# Mutating a minibinder against a Sphingomonas DUF3168 protein

The target is a DUF3168 domain-containing protein from Sphingomonas.

Target sequence: MSDSRWVRDIRVYCPVAPPTLAALIAGDPGAVERDATAAPLLAILRTPPLGDFGRYREVVELAIGYEGFRPDEGAVPTLGAVGEASWSPTVILTAIYDAEADVAALADALLAAHPWDVPVIAVSEPYRLLVRR

Starting binder sequence: SAEKRFKKGVKISKILLKLLKKAGAPEEDLAEYERLLEKFKETREEEAYQEVLDYYDEVMRRLFQ

The predicted pose of the binder on its target:
């Protein structure tokens, strides 16, 4: 059995501009840092103790894609129209941190900074991250 | 819209200022952050907003080094 760290993660589902997604697909991951929506969320996610792996700091995982949705009556959609299905260019930004760390202020900041009417930010239960001795 | 993005950028910049204060940033760093925030508010330029975000990162890196 390998050694492990007891950790949690925060995952932020972040809409990005279509040119940002195109650049990411073309192999320019730095485009996420220039995106007006993602940039401030990244600044928060890079704040200690998030993403602290000792010799590597500000560790954030990036996944790219789309989020599909249908706005209902009463929604204030950023993209799409009420009653119609839409696909929003989206990235998932994930930071891992020690489960015992107090990140409440950072989580509150992420929630407040998120652009969506109903933000999608998830915090995991504690789990084991395998490490080398 | 441009107006909505600007207002959101100001709101976020104020949230980041609170995080700097909570982390114990020195007064001189807070004063420079506020100067950059005022520059963003006056110019409404994306470059000025980026300077605010970059300075936040710079201060946080110094605090935790």
């Amino acid at each position: 059995m390998s050694d492990s760290r007891w950790v949690r993660d925060i995952r932020v589902y972040c809409p990005v501009a279509p040119p940002t997604l195109a650049a990411l697909i073309a192999g320019d991951p730095g485009a996420v840092e220039r995106d007006a929506t993602a940039a401030p969320l990244l600044a928060i996610l890079r704040t200690p103790p998030l993403g602290d792996f000792g010799r590597y700091r500000e560790v954030v995982e990036l996944a790219i894609g789309y989020e599909g949705f249908r706005p209902d009556e009463g929604a204030v959609p950023t993209l799409g129209a009420v009653g119609e299905a839409s696909w929003s260019p989206t990235v998932i930004l994930t930071a891992i941190y020690d489960a015992e760390a107090d990140v409440a202020a950072l989580a509150d900041a992420l929630l407040a900074a998120h652009p969506w009417d109903v933000p999608v930010i998830a915090v995991s239960e504690p789990y084991r991250l395998l490490v080398r001795r | 819209s441009a107006e909505k993005r600007f207002k959101k950028g100001v709101k976020i910049s104020k949230i980041l200022l609170k995080l700097l204060k909570k982390a114990g940033a020195p007064e001189e760093d807070l004063a420079e952050y506020e100067r950059l925030l005022e520059k963003f508010k006056e110019t409404r330029e994306e470059e000025a907003y980026q300077e605010v975000l970059d300075y936040y990162d710079e201060v946080m890196r110094r605090l935790f080094q």

Every structure here is computed, and every binding outcome is inferred from those models rather than measured.

## K to N at position 8, K to T at position 22, Y to F at position 56

These binder mutations would impair predicted recognition of the target. True?

Prediction: True, and severely. In the starting design, K8 hydrogen-bonds to the backbone of target H114, K22 rests on target A105, and Y56 lies against target A43 while hydrogen-bonding to T47. The mutant cannot be placed reliably on the target. Phenylalanine lacks tyrosine's hydroxyl, so losing the bond to T47 may matter, but the three effects cannot be separated. The starting design remains the current lead.

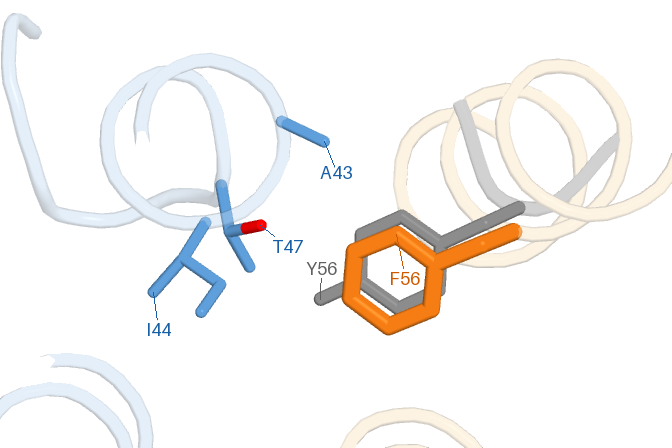
Y to F at position 56 beside target A43, I44 and T47, with the old side chain gray, the new one orange and target residues blue. The close-ups each come from a single predicted structure, whose polar contacts are dashed; the discussion ignores those that don't recur across predictions.

## I to V at position 12, L to A at position 19, L to R at position 53

Is this mutant expected to bind less or more avidly than the current lead?

Prediction: Far less avidly, so it is dropped. Binder I12 normally covers target P40 and A113, L19 covers target A105, L106 and A109, and L53 covers target A39 and P40. No dependable binding arrangement emerges for the mutant. Shrinking two nonpolar side chains and charging a third plausibly spoils the match to this hydrophobic surface.

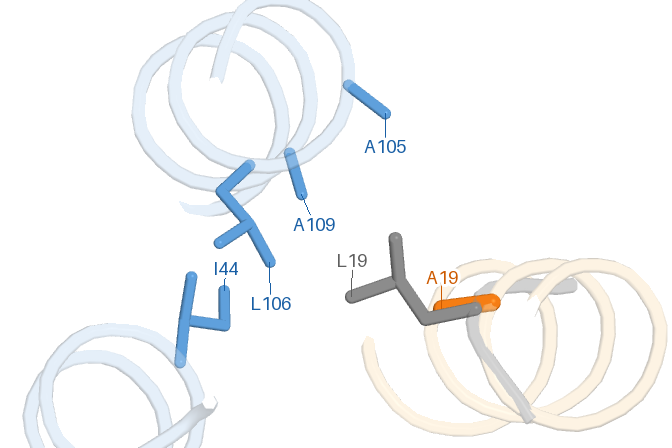
L to A at position 19, laid onto the earlier design's pose, near target I44, A105, L106 and A109.

## Q to Y at position 50

Should Q to Y at position 50 go into the affinity-maturation round?

Prediction: Yes; it seems to boost modelled binding. On the binder's third helix, Q50 only grazes target E33. Tyrosine lies against target R34 and A39 and hydrogen-bonds to the backbones of R34 and A36, while binder D54 gains a salt bridge to target R34. The ring probably supplies a broad packing surface that glutamine lacks. This mutant becomes the current lead.

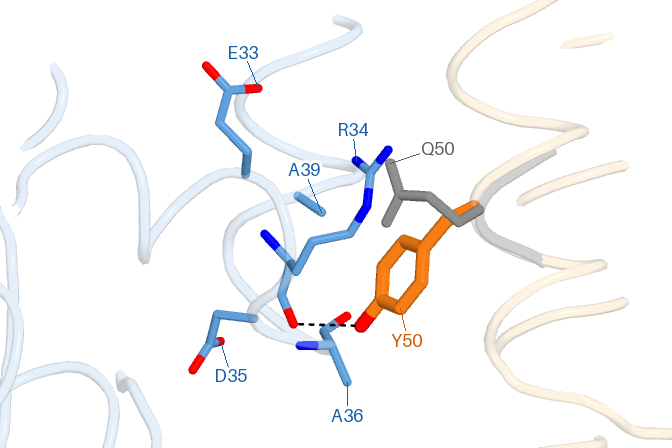
Q to Y at position 50, with target E33, R34, D35, A36 and A39.

## K to N at position 11, Y to N at position 50, R to Y at position 61

Do these mutations strengthen the binder's hold on the target?

Prediction: No, computed binding gets weaker. Binder N11 loses a faint contact with target A112, and N50 keeps none of tyrosine's steady contacts. Position 61 trades a salt bridge with target E58 for packing and a backbone hydrogen bond with target R57. Binder D57 also ends up near the like-charged target E58. Removing the ring at position 50 is a likely contributor, and the current lead stays.

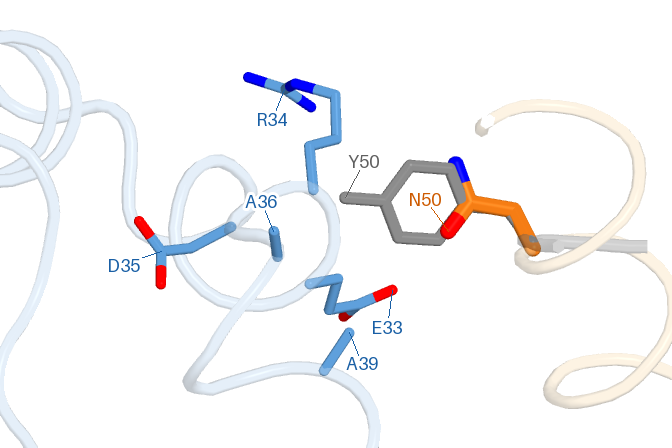
Y to N at position 50, with target E33, R34, D35, A36 and A39.

## K to W at position 8, L to W at position 53, F to W at position 64

Three tryptophans would impair predicted recognition. True?

Prediction: True, by a wide margin. Binder W8 reaches target A36, T37 and P115 and bonds to the A113 backbone, where the lead's lysine only skims the surface. However, W53 keeps target A39 but loses P40, and W64 merely repeats phenylalanine's contacts with target P48 and R57. Binder Y50 also slips off target A39, suggesting that the added bulk disturbs neighbouring packing. None of these mutations is kept.

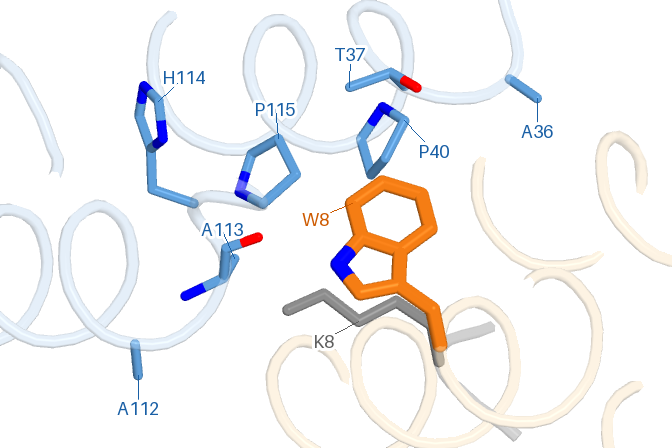
K to W at position 8, with target residues including A36, T37, A113 and P115.

## I to V at position 15

Would you expect I to V at position 15 to make binding less or more avid?

Prediction: About equally avid. On the binder's first helix, I15 touches target A109 and A112, whereas valine, one carbon smaller, reaches only A109. The contact with A112 therefore appears to contribute little. The current lead keeps isoleucine.

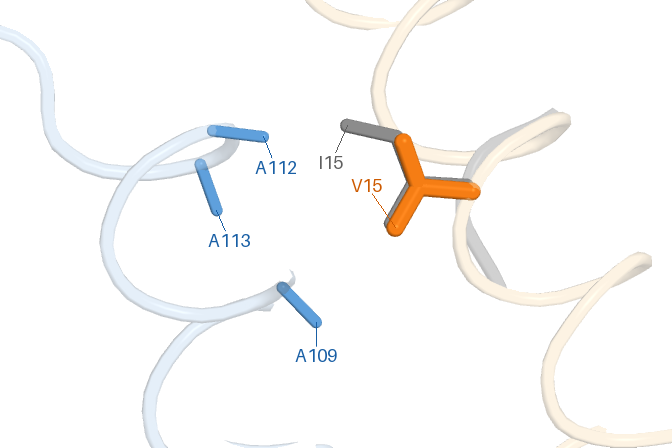
I to V at position 15, with target A109, A112 and A113.

## K to Q at position 8, Y to F at position 50, M to Q at position 60

Does this set belong in the affinity-maturation round?

Prediction: Yes; modelled binding improves. Binder Q8 turns a glancing contact into a hydrogen bond with the backbone of target A113. F50 gives up tyrosine's hydrogen bonds but spreads over target R34, D35, A36 and A39, which suggests that the hydroxyl is dispensable. Q60 exchanges packing on target T47 for hydrogen bonds to target E58 and the R46 backbone.

Elsewhere, binder K11 bonds to the backbone of target A112 and binder D57 pairs with target R46, while binder D54 loses its salt bridge. No single mutation can take the credit, and all three enter the current lead.

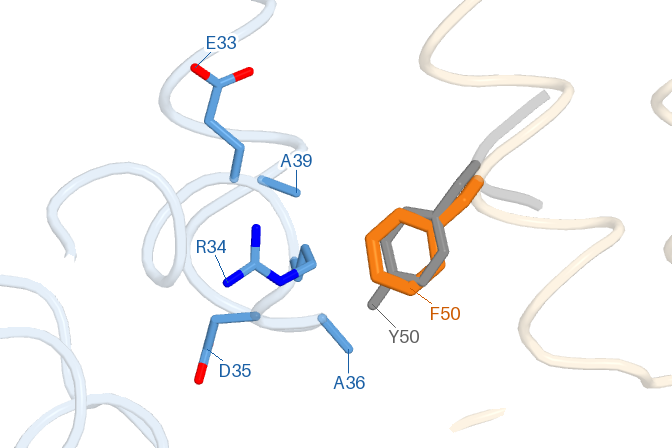
Y to F at position 50, with target E33, R34, D35, A36 and A39.

## L to V at position 16, F to E at position 50, F to R at position 64

Does this combination tighten the binder's grip?

Prediction: No, computed binding becomes much weaker. Binder V16 still touches target I44, but E50 loses the ring's whole patch. R64 stays on target P48, yet loses the backbone hydrogen bond to target R57 and brings a positive charge close to that arginine. Lost packing and repulsion may both contribute. The current lead is unchanged.

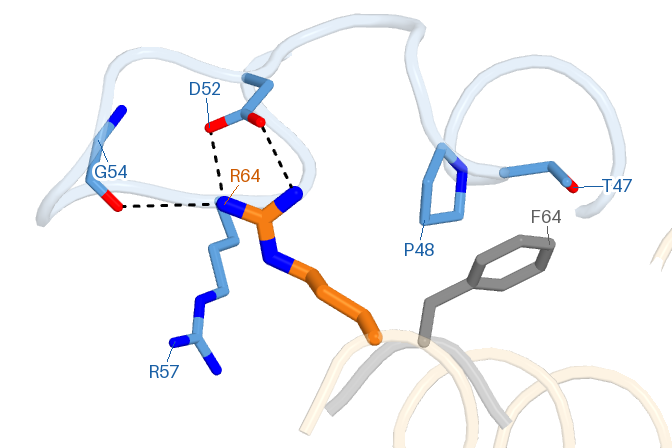
F to R at position 64, with target T47, P48, D52, G54 and R57.

## K to S at position 11, I to K at position 12, F to Y at position 64

This mutant would recognize the target less well in the models. True?

Prediction: True, far less well, and it is set aside. In the lead, K11 bonds to the backbone of target A112, I12 sits on target P40 and A113, and F64 meets target P48 and R57. The mutant's placement is too uncertain to assign contacts. A charged lysine at the nonpolar site of I12 is a reasonable suspect, though it is not tested alone.

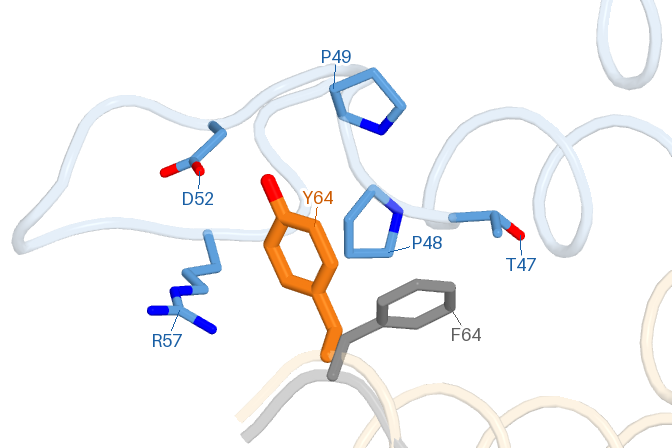
F to Y at position 64, laid onto the earlier design's pose, near target T47, P48, P49, D52 and R57.

## L to F at position 16

With L to F at position 16, is binding expected to be less or more avid?

Prediction: Less avid. Binder L16 contacts target I44, and phenylalanine extends this to P40 and A43, but the salt bridge between binder D57 and target R46 disappears. Perhaps the larger ring shifts how the helices sit, so that touching more residues brings no better fit. Leucine stays.

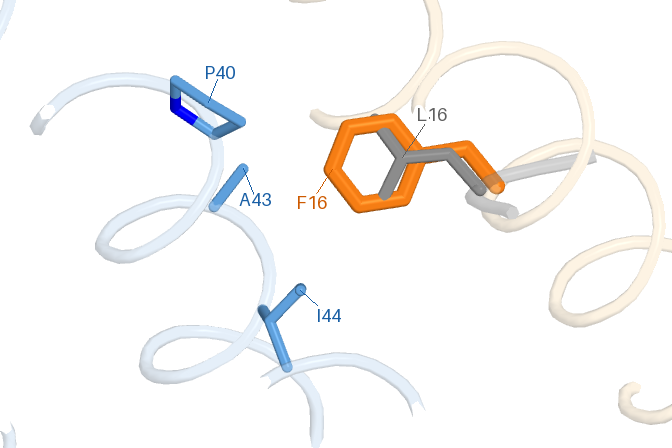
L to F at position 16, with target P40, A43 and I44.

## K to L at position 11, L to E at position 53, Q to E at position 65

Should affinity maturation take up these mutations?

Prediction: No; they seem to undermine modelled binding badly. The lead uses K11 to bond to target A112 and L53 to cover target A39 and P40, while its terminal Q65 brushes target R57. The mutant finds no convincing docking position. Leucine's side chain cannot donate a hydrogen bond, and glutamate is costly to bury against alanine and proline, so either could contribute.

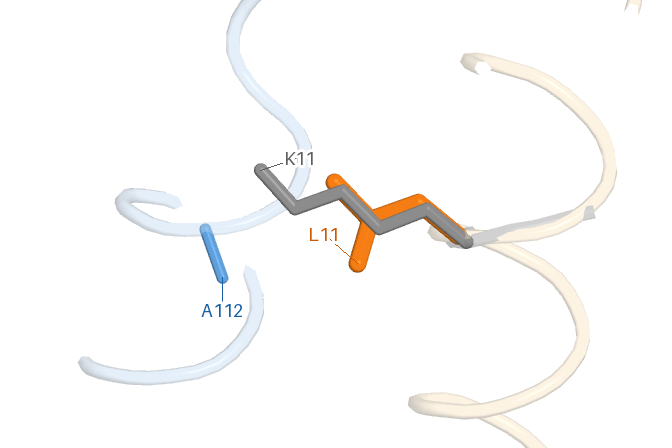
K to L at position 11, laid onto the earlier design's pose, beside target A112.

## Y to L at position 49, Q to M at position 60, F to W at position 64

Do these mutations make the binder hold on more firmly?

Prediction: No, the computed hold is much weaker. Binder L49 loses tyrosine's light touch on target A36 and P40. M60 rests on target T47 without glutamine's hydrogen bonds, W64 preserves phenylalanine's contacts, and binder D57 loses its bridge to target R46. Since methionine also occurs in earlier leads, these contacts do not readily explain so large a drop. The current lead stands.

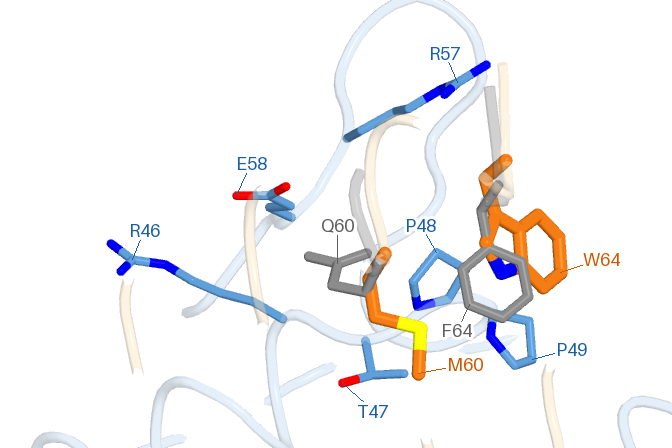
F to W at position 64 and Q to M at position 60, with target R46, T47, P48, P49, R57 and E58.

## E to R at position 34

E to R at binder position 34 would impair predicted recognition. True?

Prediction: Not true; recognition stays about steady. This position lies on the binder's second helix, and neither side chain makes lasting contact with the target, which probably explains why reversing the charge is tolerated. The mutation is not carried forward.

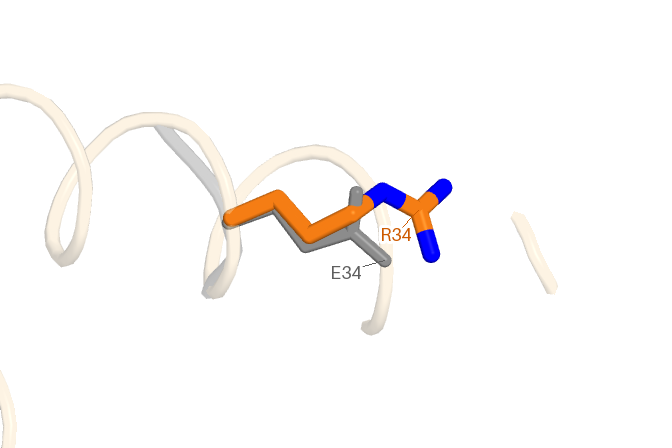
E to R at binder position 34, with no target residue close enough to be drawn.

## L to V at position 19, D to Y at position 57, Q to H at position 60

Can you tell whether this mutant should bind less or more avidly than the current lead?

Prediction: Far less avidly, so the lead stays. Binder V19 scarcely reaches target L106 and A109, where leucine covers both and A105. Y57 replaces the salt bridge to target R46 with a hydrogen bond and packing on R46 and A43. H60 keeps the bond to the target R46 backbone and meets T47 and P48, but loses E58. The new third-helix contacts may fail to offset poorer packing at position 19.

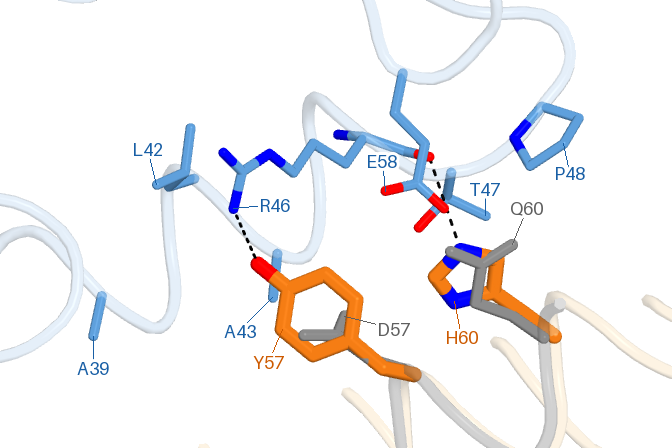
Q to H at position 60 and D to Y at position 57, with target residues including A43, R46, T47, P48 and E58.

## K to R at position 22, D to L at position 57, F to S at position 64

Should this trio go into the affinity-maturation round?

Prediction: Yes; it seems to raise computed affinity. Binder R22 rests on target A105 as lysine does. L57 exchanges a salt bridge for packing against target A43 and R46, and S64 still touches target P48 but loses the backbone bond to target R57. Binder Q60 gains contact with target T47 and releases E58. Leucine may suit the alanine and the nonpolar stem of the arginine, although its effect is not isolated. This mutant becomes the current lead.

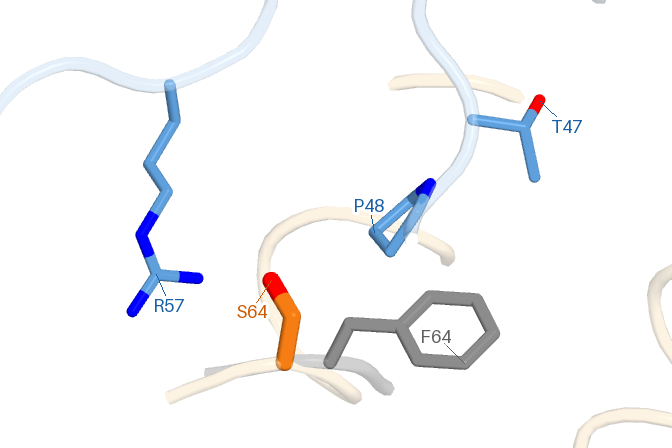
F to S at position 64, with target T47, P48 and R57.

## I to Y at position 12, R to N at position 22, D to E at position 54

Does this set strengthen the binder's hold?

Prediction: No, modelled binding weakens. Binder Y12 keeps isoleucine's partners, target P40 and A113, but the shorter N22 hardly reaches target A105. E54 lacks the salt bridge to target R34 that D54 makes in the current lead, and binder F50 loses target D35 and A36. Several small losses may add up, and the mutant is discarded.

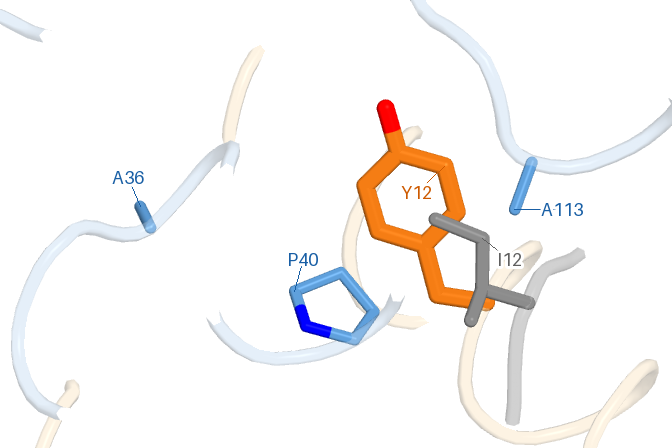
I to Y at position 12, with target A36, P40 and A113.

## F to D at position 50

F to D at position 50 would impair predicted recognition. True?

Prediction: True, recognition would be impaired. Binder F50 covers target R34, D35, A36 and A39, whereas aspartate makes no stable contact. Because this mutation comes alone, it supports the inference that ring packing matters here. Phenylalanine stays.

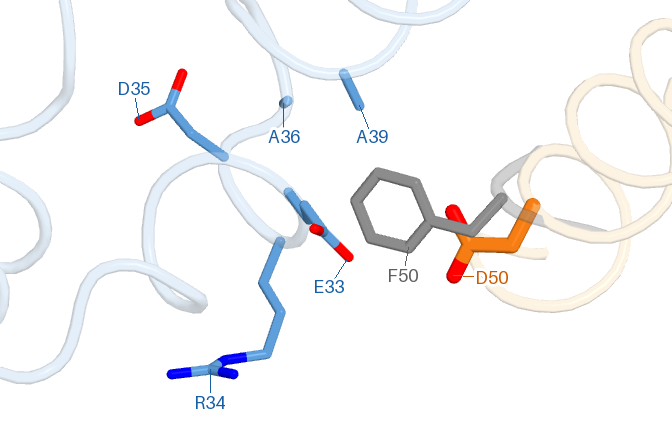
F to D at position 50, with target E33, R34, D35, A36 and A39.

## What this target wants from a binder

The best design carries Q8, R22, F50, L57, Q60 and S64. It is predicted to bind far better than the start, with a confidently modelled interface.

Final sequence: SAEKRFKQGVKISKILLKLLKRAGAPEEDLAEYERLLEKFKETREEEAYFEVLDYYLEVQRRLSQ

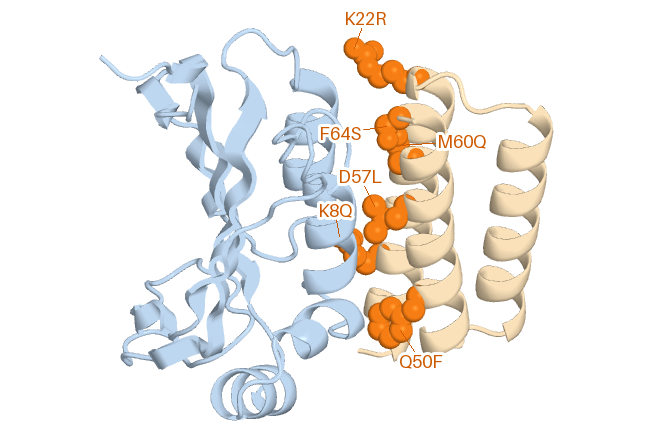
The whole final complex, with the target pale blue, the binder pale orange and side chains that differ from the start as orange spheres.

The predictions favor an aliphatic face on the binder's first helix: I12 against target P40 and A113, L16 against target I44, and L19 against target A105, L106 and A109. Position 15 accepts isoleucine or valine. At the edges, binder Q8 and K11 hydrogen-bond to the target backbone, and the long R22 reaches target A105.

On the third helix, the clearest preference is an aromatic ring at position 50. The favored design also places L53 on target A39 and P40, Y56 on target A43 and T47, and L57 on target A43 and R46. Binder D54 and R61 form salt bridges with target R34 and E58, while the polar Q60 and S64 meet target T47 and P48. Support for these other residues is less direct, because they change only in combinations.

The predictions disfavor aspartate at position 50 and phenylalanine at 16. Combined mutations also caution against other nonaromatic polar residues at 50, charge at 12 or 53, shorter side chains at 19, and larger ones at 64.